# Fitting a minibinder to pyridoxamine 5'-phosphate oxidase

This site on pyridoxamine 5'-phosphate oxidase from Haloarculaceae poses a mixed chemical problem. A helix sets charged groups beside aromatic rings and small alanines, while neighbouring strands and loops offer both nonpolar side chains and polar backbone. A binder has to cover the greasy surfaces without leaving buried polar groups unpaired.

Target sequence: MKPLSDDVIATVLERNGVGVLAINGDNAPYQVPMCFGYVPDEDLFVLQMTGGETSDKKRHLQENQRVSVTVYEETEPGQRWRSVVVRGVLSECSYQDAERGFAALANNSQSVPNPISWADSPERTELTPYQLDITERGGREFDLR

The starting minibinder, 63 residues long: NEFEELFGKPKTGKEAKELFQKLLKEVREMKKNGADSEELEEMLKEIFYYYFLYFQPPLFYNF

Predicted structure:
Amino acid sequence: MKPLSDDVIATVLERNGVGVLAINGDNAPYQVPMCFGYVPDEDLFVLQMTGGETSDKKRHLQENQRVSVTVYEETEPGQRWRSVVVRGVLSECSYQDAERGFAALANNSQSVPNPISWADSPERTELTPYQLDITERGGREFDLR
Amino acid sequence: NEFEELFGKPKTGKEAKELFQKLLKEVREMKKNGADSEELEEMLKEIFYYYFLYFQPPLFYNF
């Protein structure tokens, strides 16, 4: 395995839209898969978080905003794998601040209907935009060639 | 739902992407023309709420 350059890390972040967000928890780390958008030229990393003000995720973030996100891909199936970890400070932002990142996600995301949005739900799901200020980044590659 | 009533229901990911690009272009033009910041924020909130709820992979809503 070899380390990824910053340019390749940016490529992995740009082409993917799903990562595992790790947040400090009371007893054990809290981890959840999250959609994210990334714009390399701005180093803009944004995500939407579900849950209201009383959610465990938001409570943990209020206590400690330092988080990490892991992105893993089969870059070429059966041949090449890449992983990226970013670490930094996650804070709420406006949709105007995040819109270019969410636009990048929409261009990359799967276009399958979400079962939750097709179910009869009487109440709107609360979504909050967040921006990750990346302070550390690294990646690894494994290639059978 | 309100997004489907206002903009129609896209049937493919390509249609959804095209609609989303049109809506974003419109918001960006309104910003260029001096539209109110709070109005722009509310428009973007609605656009991204419905797009991500309808077209994101379902695994992300089980926590």

Every structure and binding outcome here is computed, and none comes from measurement. Each candidate carries edits to the parent sequence, meaning the best binder so far, and is compared with it.

## The two ends of binder helix 3

The first candidate, E41K/Y61M, is expected to reduce affinity sharply. In the parent, binder Glu41 lies against target Ser94 and Tyr95 and hydrogen-bonds to the backbone of Tyr95 and Gln96 and to the Gln96 side chain. Binder Tyr61 touches target Thr50, Asn114 and Ile116. A carboxylate suits the exposed backbone amides at the start of a helix, and lysine cannot accept their hydrogen bonds. That is a plausible cause, but the candidate cannot be placed reliably on the target, and either edit could contribute.

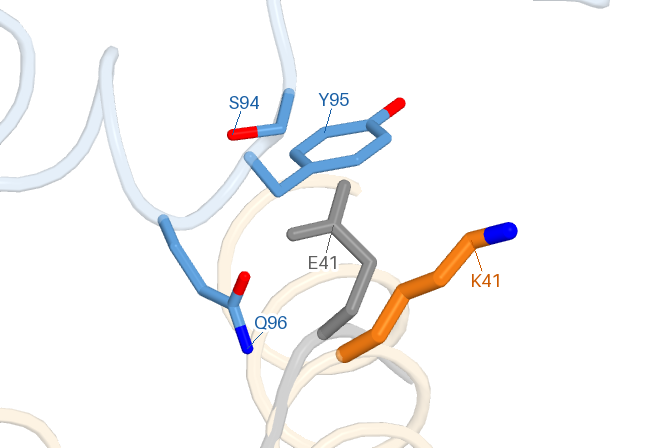
E41K beside target Ser94, Tyr95 and Gln96, with the old side chain gray, the new one orange and the target's residues blue. These views use one predicted model apiece and draw its polar contacts as dashes; the discussion ignores those that don't recur across predictions.

F55L/Q56V is expected to leave affinity about unchanged. Binder position 55 only grazes the target with either side chain, and Val56 keeps the contact that Gln56 makes with target Cys35. Binder Tyr54 loses its hold on target Asn114 and Trp118, perhaps offset by Tyr61 reaching that tryptophan. The parent stays.

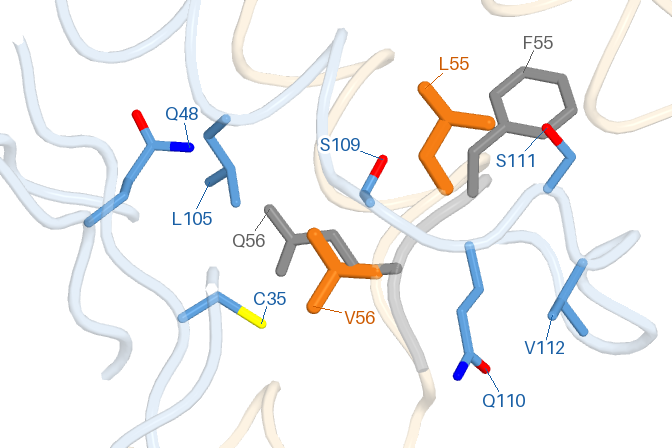
Q56V and F55L near target Cys35, Ser111 and Val112.

For Y54R/F55L, predicted affinity again holds level, and neither edit is kept. Binder Arg54 trades aromatic packing on target Trp118 for a hydrogen bond to Ser117 and a salt bridge to Asp120, while binder Leu55 takes over the backbone bond to target Asn114. The binder shifts and loses hydrogen bonds to target Thr125 and Ala106, so gains and losses may cancel.

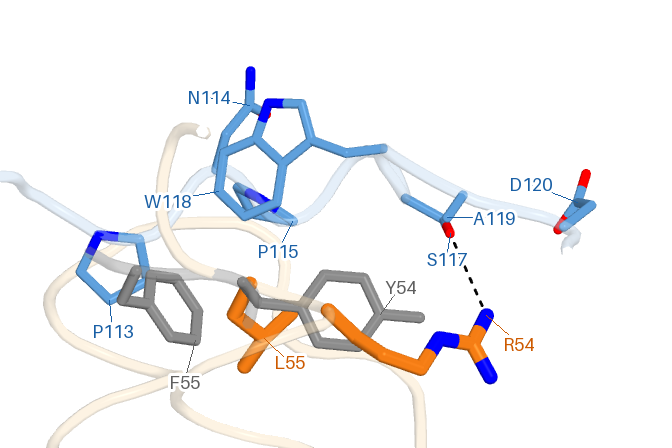
Y54R and F55L along the target loop from Pro113 to Asp120.

Q21L/Q56M is expected to enhance affinity. Where binder Gln21 in helix 2 only brushes target Asn107, Leu21 covers Ala103, Ala106 and Asn107. Binder Met56, just past helix 3, retains target Cys35 and also reaches Trp118. Added nonpolar contact may outweigh the bonds to target Arg124 and Thr125 that are lost as the binder moves, though neither edit can be credited alone. This candidate becomes the parent sequence.

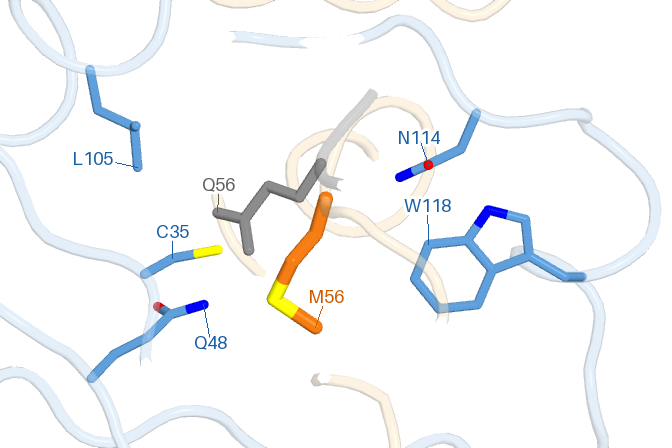
Q56M among target Cys35, Leu105 and Trp118.

A large reduction in affinity is predicted for L40N/E41H, which is set aside. Binder position 40 remains at the fringe of target Gln96. Binder His41 still rests against target Tyr95 and Gln96 but makes none of the glutamate's hydrogen bonds, suggesting that simply filling this space is insufficient.

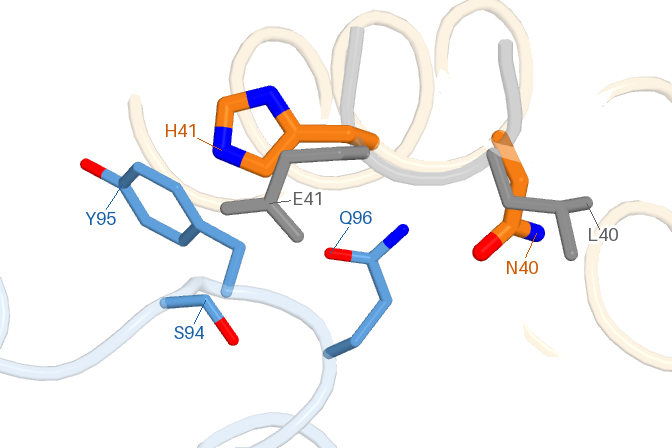
E41H and L40N next to target Ser94, Tyr95 and Gln96.

## The face of helix 3 and the adjoining loop

F48I/L53I is expected to enhance affinity. Binder Ile48 keeps the phenylalanine's contacts with target Tyr95 and Phe102 and adds Glu99. Binder position 53 moves from target Trp118 and Arg124 to Thr125 and Leu127. In the shifted complex, binder Tyr49 regains its hydrogen bond to the target Thr125 backbone. The two isoleucines may let the helix seat more comfortably, and both are carried forward.

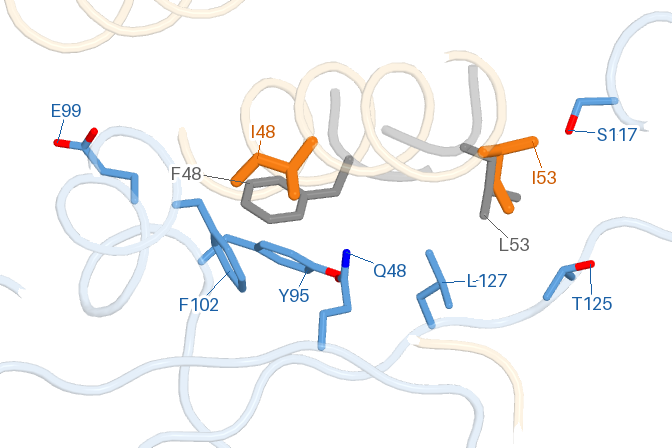
F48I and L53I with target Tyr95, Phe102, Thr125 and Leu127.

Against this new parent, G8V/Y49Q makes no clear difference to expected affinity and is not retained. Binder position 8, in helix 1, has no lasting target contact either way. Binder Gln49 replaces the tyrosine's bond to target Thr125 with bonds to Tyr95 and the Leu127 backbone, apparently an even exchange.

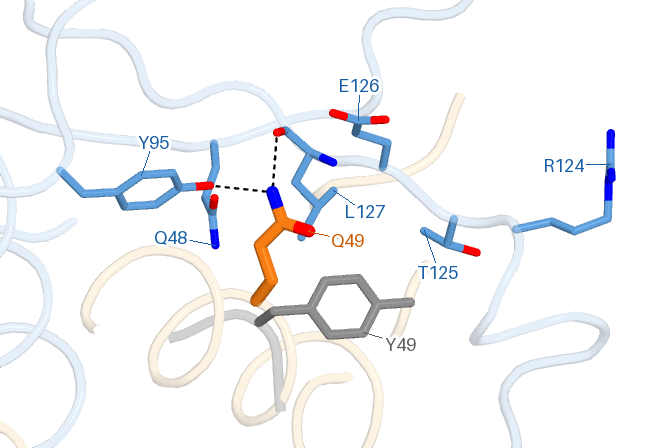
Y49Q near target Tyr95, Thr125 and Leu127.

S37Q/L59T is also expected to preserve affinity. Binder Gln37 loses the serine's side-chain bond to target Gln96 but keeps the backbone one, and Thr59 in the binder's tail draws away from target Pro33, which Leu59 contacts. These side-chain interactions seem to contribute little, and the parent stands.

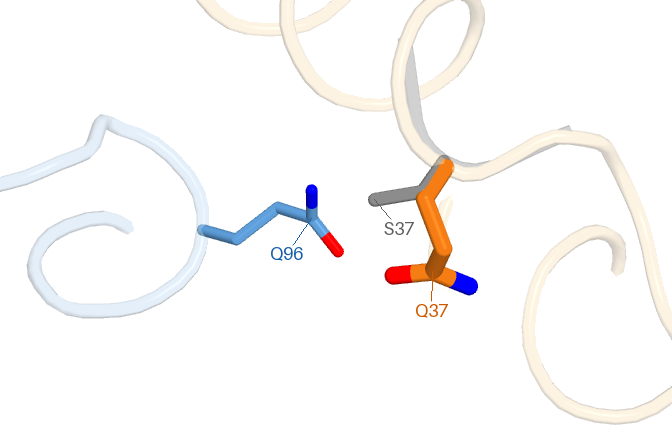
S37Q beside target Gln96.

With Y49K/F55H, expected affinity is much the same, so the parent is kept. Binder Lys49 donates hydrogen bonds to the backbone of target Pro122, Glu123 and Thr125, a natural role for an ammonium group among carbonyls. Binder His55 keeps the backbone pairing with target Val112 and adds a side-chain bond there, but gives up packing on target Pro113 and Trp118. The extra polar bonds bring no evident net gain.

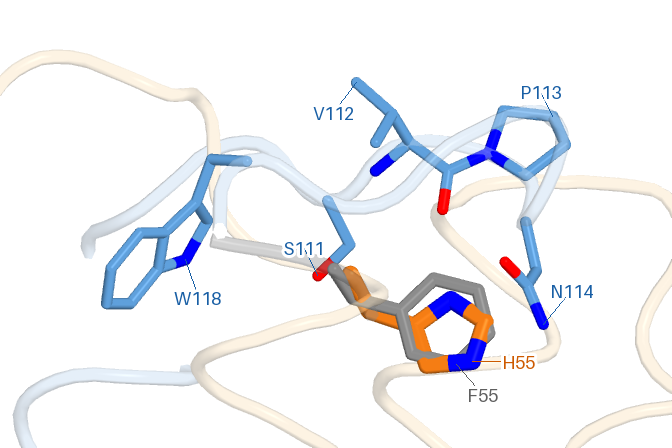
F55H against target Val112, Pro113, Asn114 and Trp118.

## The target helix and its neighbouring strands

F20A/I48L is expected to reduce affinity greatly and is dropped. Binder Phe20 covers target Phe102 and Ala106, whereas Ala20 reaches neither. Binder Leu48 still meets target Tyr95 and Phe102 but loses Glu99. Removing the ring from this hydrophobic patch looks the likelier cause, although the edits are not separated.

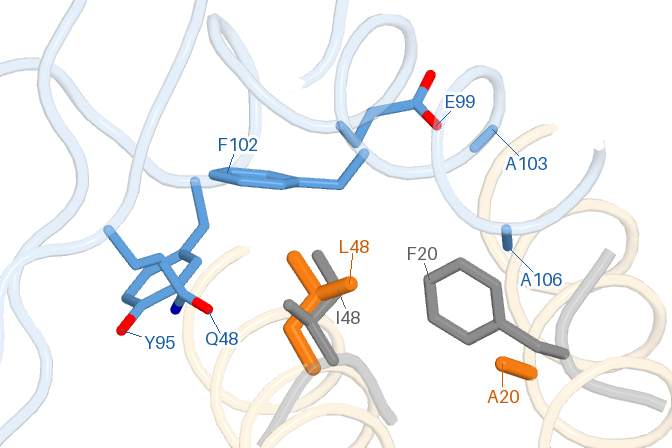
I48L and F20A facing target Tyr95, Glu99, Phe102 and Ala106.

R28W/F60V lowers predicted affinity, leaving the parent in place. Binder Arg28 forms a salt bridge with target Glu99, while Trp28 finds no stable partner. In the binder's tail, Phe60 spans target Val18, Pro33, Met34 and Cys35, and Val60 holds only Cys35. Lost charge pairing and lost nonpolar coverage could both matter.

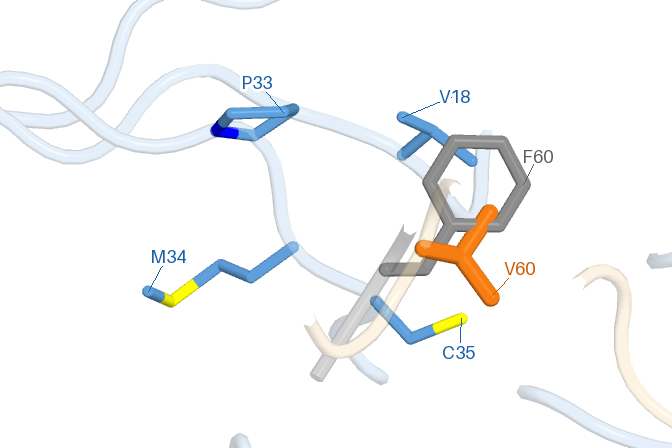
F60V over target Val18, Pro33, Met34 and Cys35.

L40F/E41K is likewise expected to reduce affinity and is not kept. Binder Phe40 makes fuller contact with target Gln96 than leucine does, but Lys41 loses the glutamate's hydrogen bonds, and binder Ser37 also lets go of Gln96. Every candidate replacing Glu41 has fared poorly, each with a different companion edit, which points to the carboxylate as important.

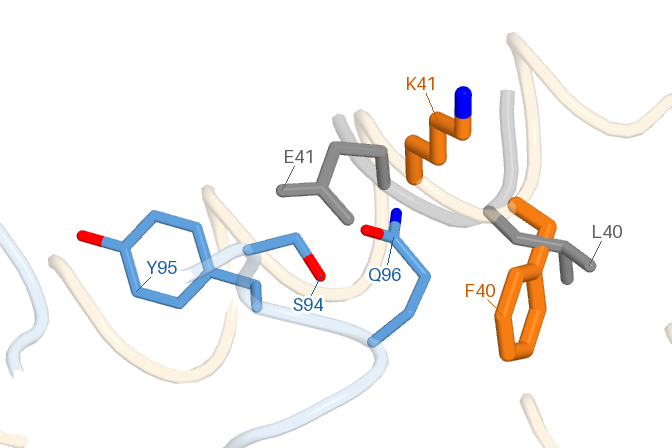
E41K and L40F beside target Ser94, Tyr95 and Gln96.

No appreciable affinity change is expected from Y49K/F60L, and the parent remains. Binder Lys49 again bonds to the target backbone at Pro122, Glu123 and Thr125. Binder Leu60 contacts only target Cys35 and lacks the parent's backbone pairing there. Either the Phe60 ring is dispensable, or gains such as a salt bridge from binder Lys45 to target Glu126 compensate.

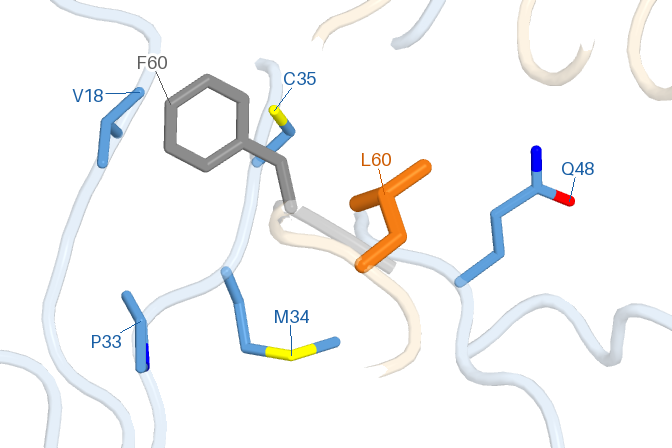
F60L near target Val18, Pro33 and Cys35.

Reduced affinity is expected for L24M/Y51E, so it goes no further. Binder position 24 moves from target Ala103 to Glu99. Binder Tyr51 lies on target Ala106 and bonds to Ser111, whereas Glu51 bonds to the Ala106 backbone and sits against target Phe102 and Leu105. Stripping water from a carboxylate in such nonpolar surroundings may be costly.

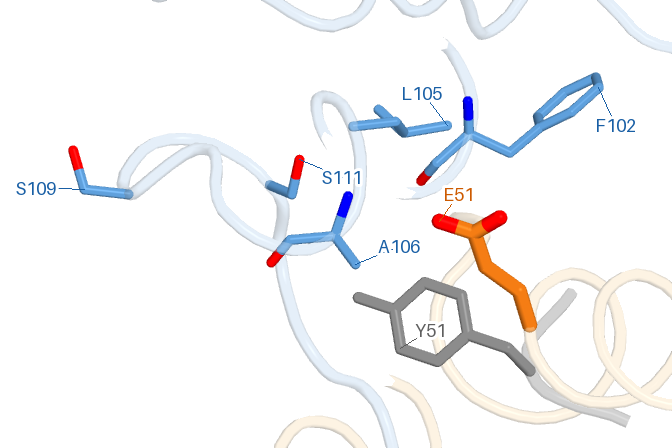
Y51E among target Phe102, Leu105, Ala106 and Ser111.

K17A/I48Q is expected to reduce affinity and is discarded. Binder Ala17 touches target Ala106, as the lysine does. The binder's new Gln48 bonds to the target Tyr95 backbone, yet puts a polar amide against Tyr95 and Phe102. One hydrogen bond may not repay the loss of a hydrophobic partner for those rings.

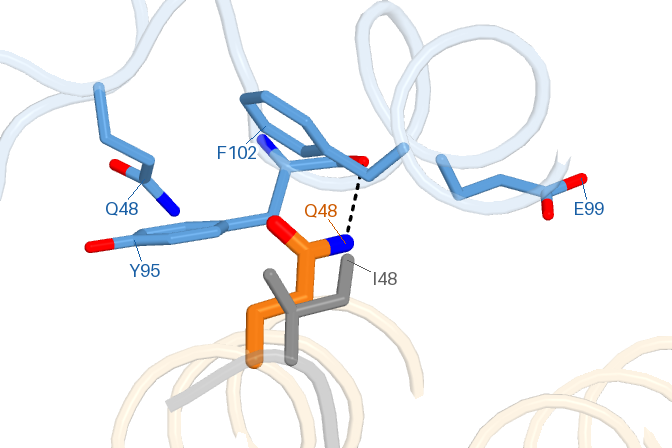
I48Q with target Tyr95, Glu99 and Phe102.

R28N/F52S also reduces expected affinity, and the parent holds. Binder Asn28 loses the salt bridge to target Glu99. Binder Phe52 fills the space among target Cys35, Gln48, Phe102, Leu105 and Leu127, while Ser52 offers only a hydrogen bond to target Gln48. An underfilled pocket and the missing charge pair are both plausible causes.

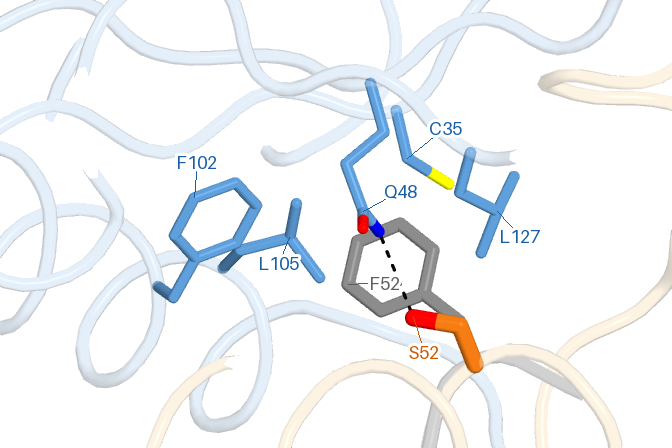
F52S surrounded by target Cys35, Gln48, Phe102, Leu105 and Leu127.

## The binder's tail

F60L/F63N is expected to enhance affinity. Binder Leu60 here keeps the phenylalanine's contacts with target Val18, Pro33 and Cys35, including the backbone pairing. Binder Phe63 touches target Val32 and bonds through its backbone to Thr50 and Lys57. Asn63 still touches Val32, but bonds through its backbone to target Tyr30 and through its side chain to target Lys57 and the Pro33 backbone. An amide, able to donate and accept, seems suited to this polar edge, though F63N is never tried alone. Both edits are kept.

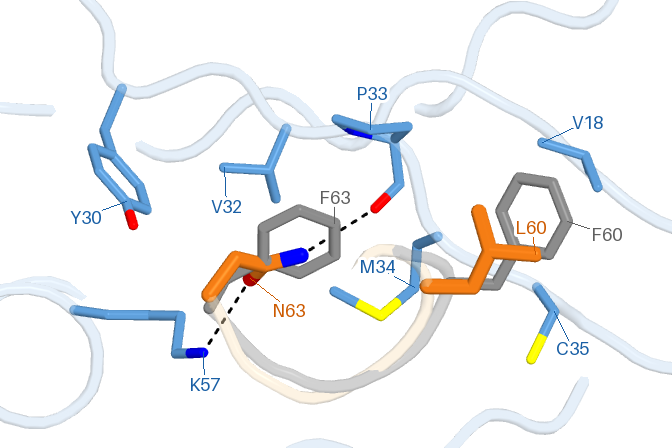
F63N and F60L with target Tyr30, Val32, Pro33, Cys35 and Lys57.

## The whole interface

The best design combines Q21L/F48I/L53I/Q56M/F60L/F63N, which together are expected to enhance affinity greatly over the start.

Its sequence: NEFEELFGKPKTGKEAKELFLKLLKEVREMKKNGADSEELEEMLKEIIYYYFIYFMPPLLYNN

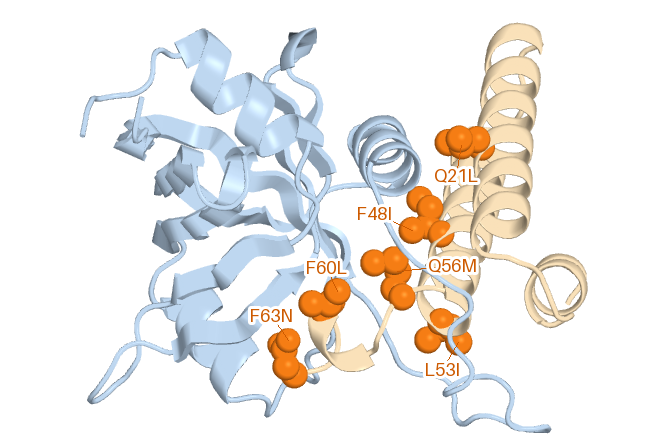
The final complex, with the target pale blue, the binder pale orange and side chains that differ from the start as orange spheres.

Because the edits come in pairs, preferences at single positions are inferences. Along the target helix, the predictions favor hydrophobic cover from binder Phe20, Leu21 and Ile48, with Tyr51 over target Ala106 and a large nonpolar residue such as binder Phe52 between target Phe102 and Leu127. They also favor two polar anchors: binder Glu41 at the backbone of target Tyr95 and Gln96, and binder Arg28 opposite target Glu99.

Toward the target strands, the favored binder has nonpolar Met56 and Leu60 around target Cys35, followed by a hydrogen-bonding Asn63. Binder positions 37, 49, 54, 55 and 59 tolerate the substitutions tried, without a predicted gain. The predictions argue against replacing either charged anchor, cutting Phe20 or Phe52 down to a small residue, or putting an amide at position 48 or a carboxylate at position 51, even when it finds a hydrogen bond.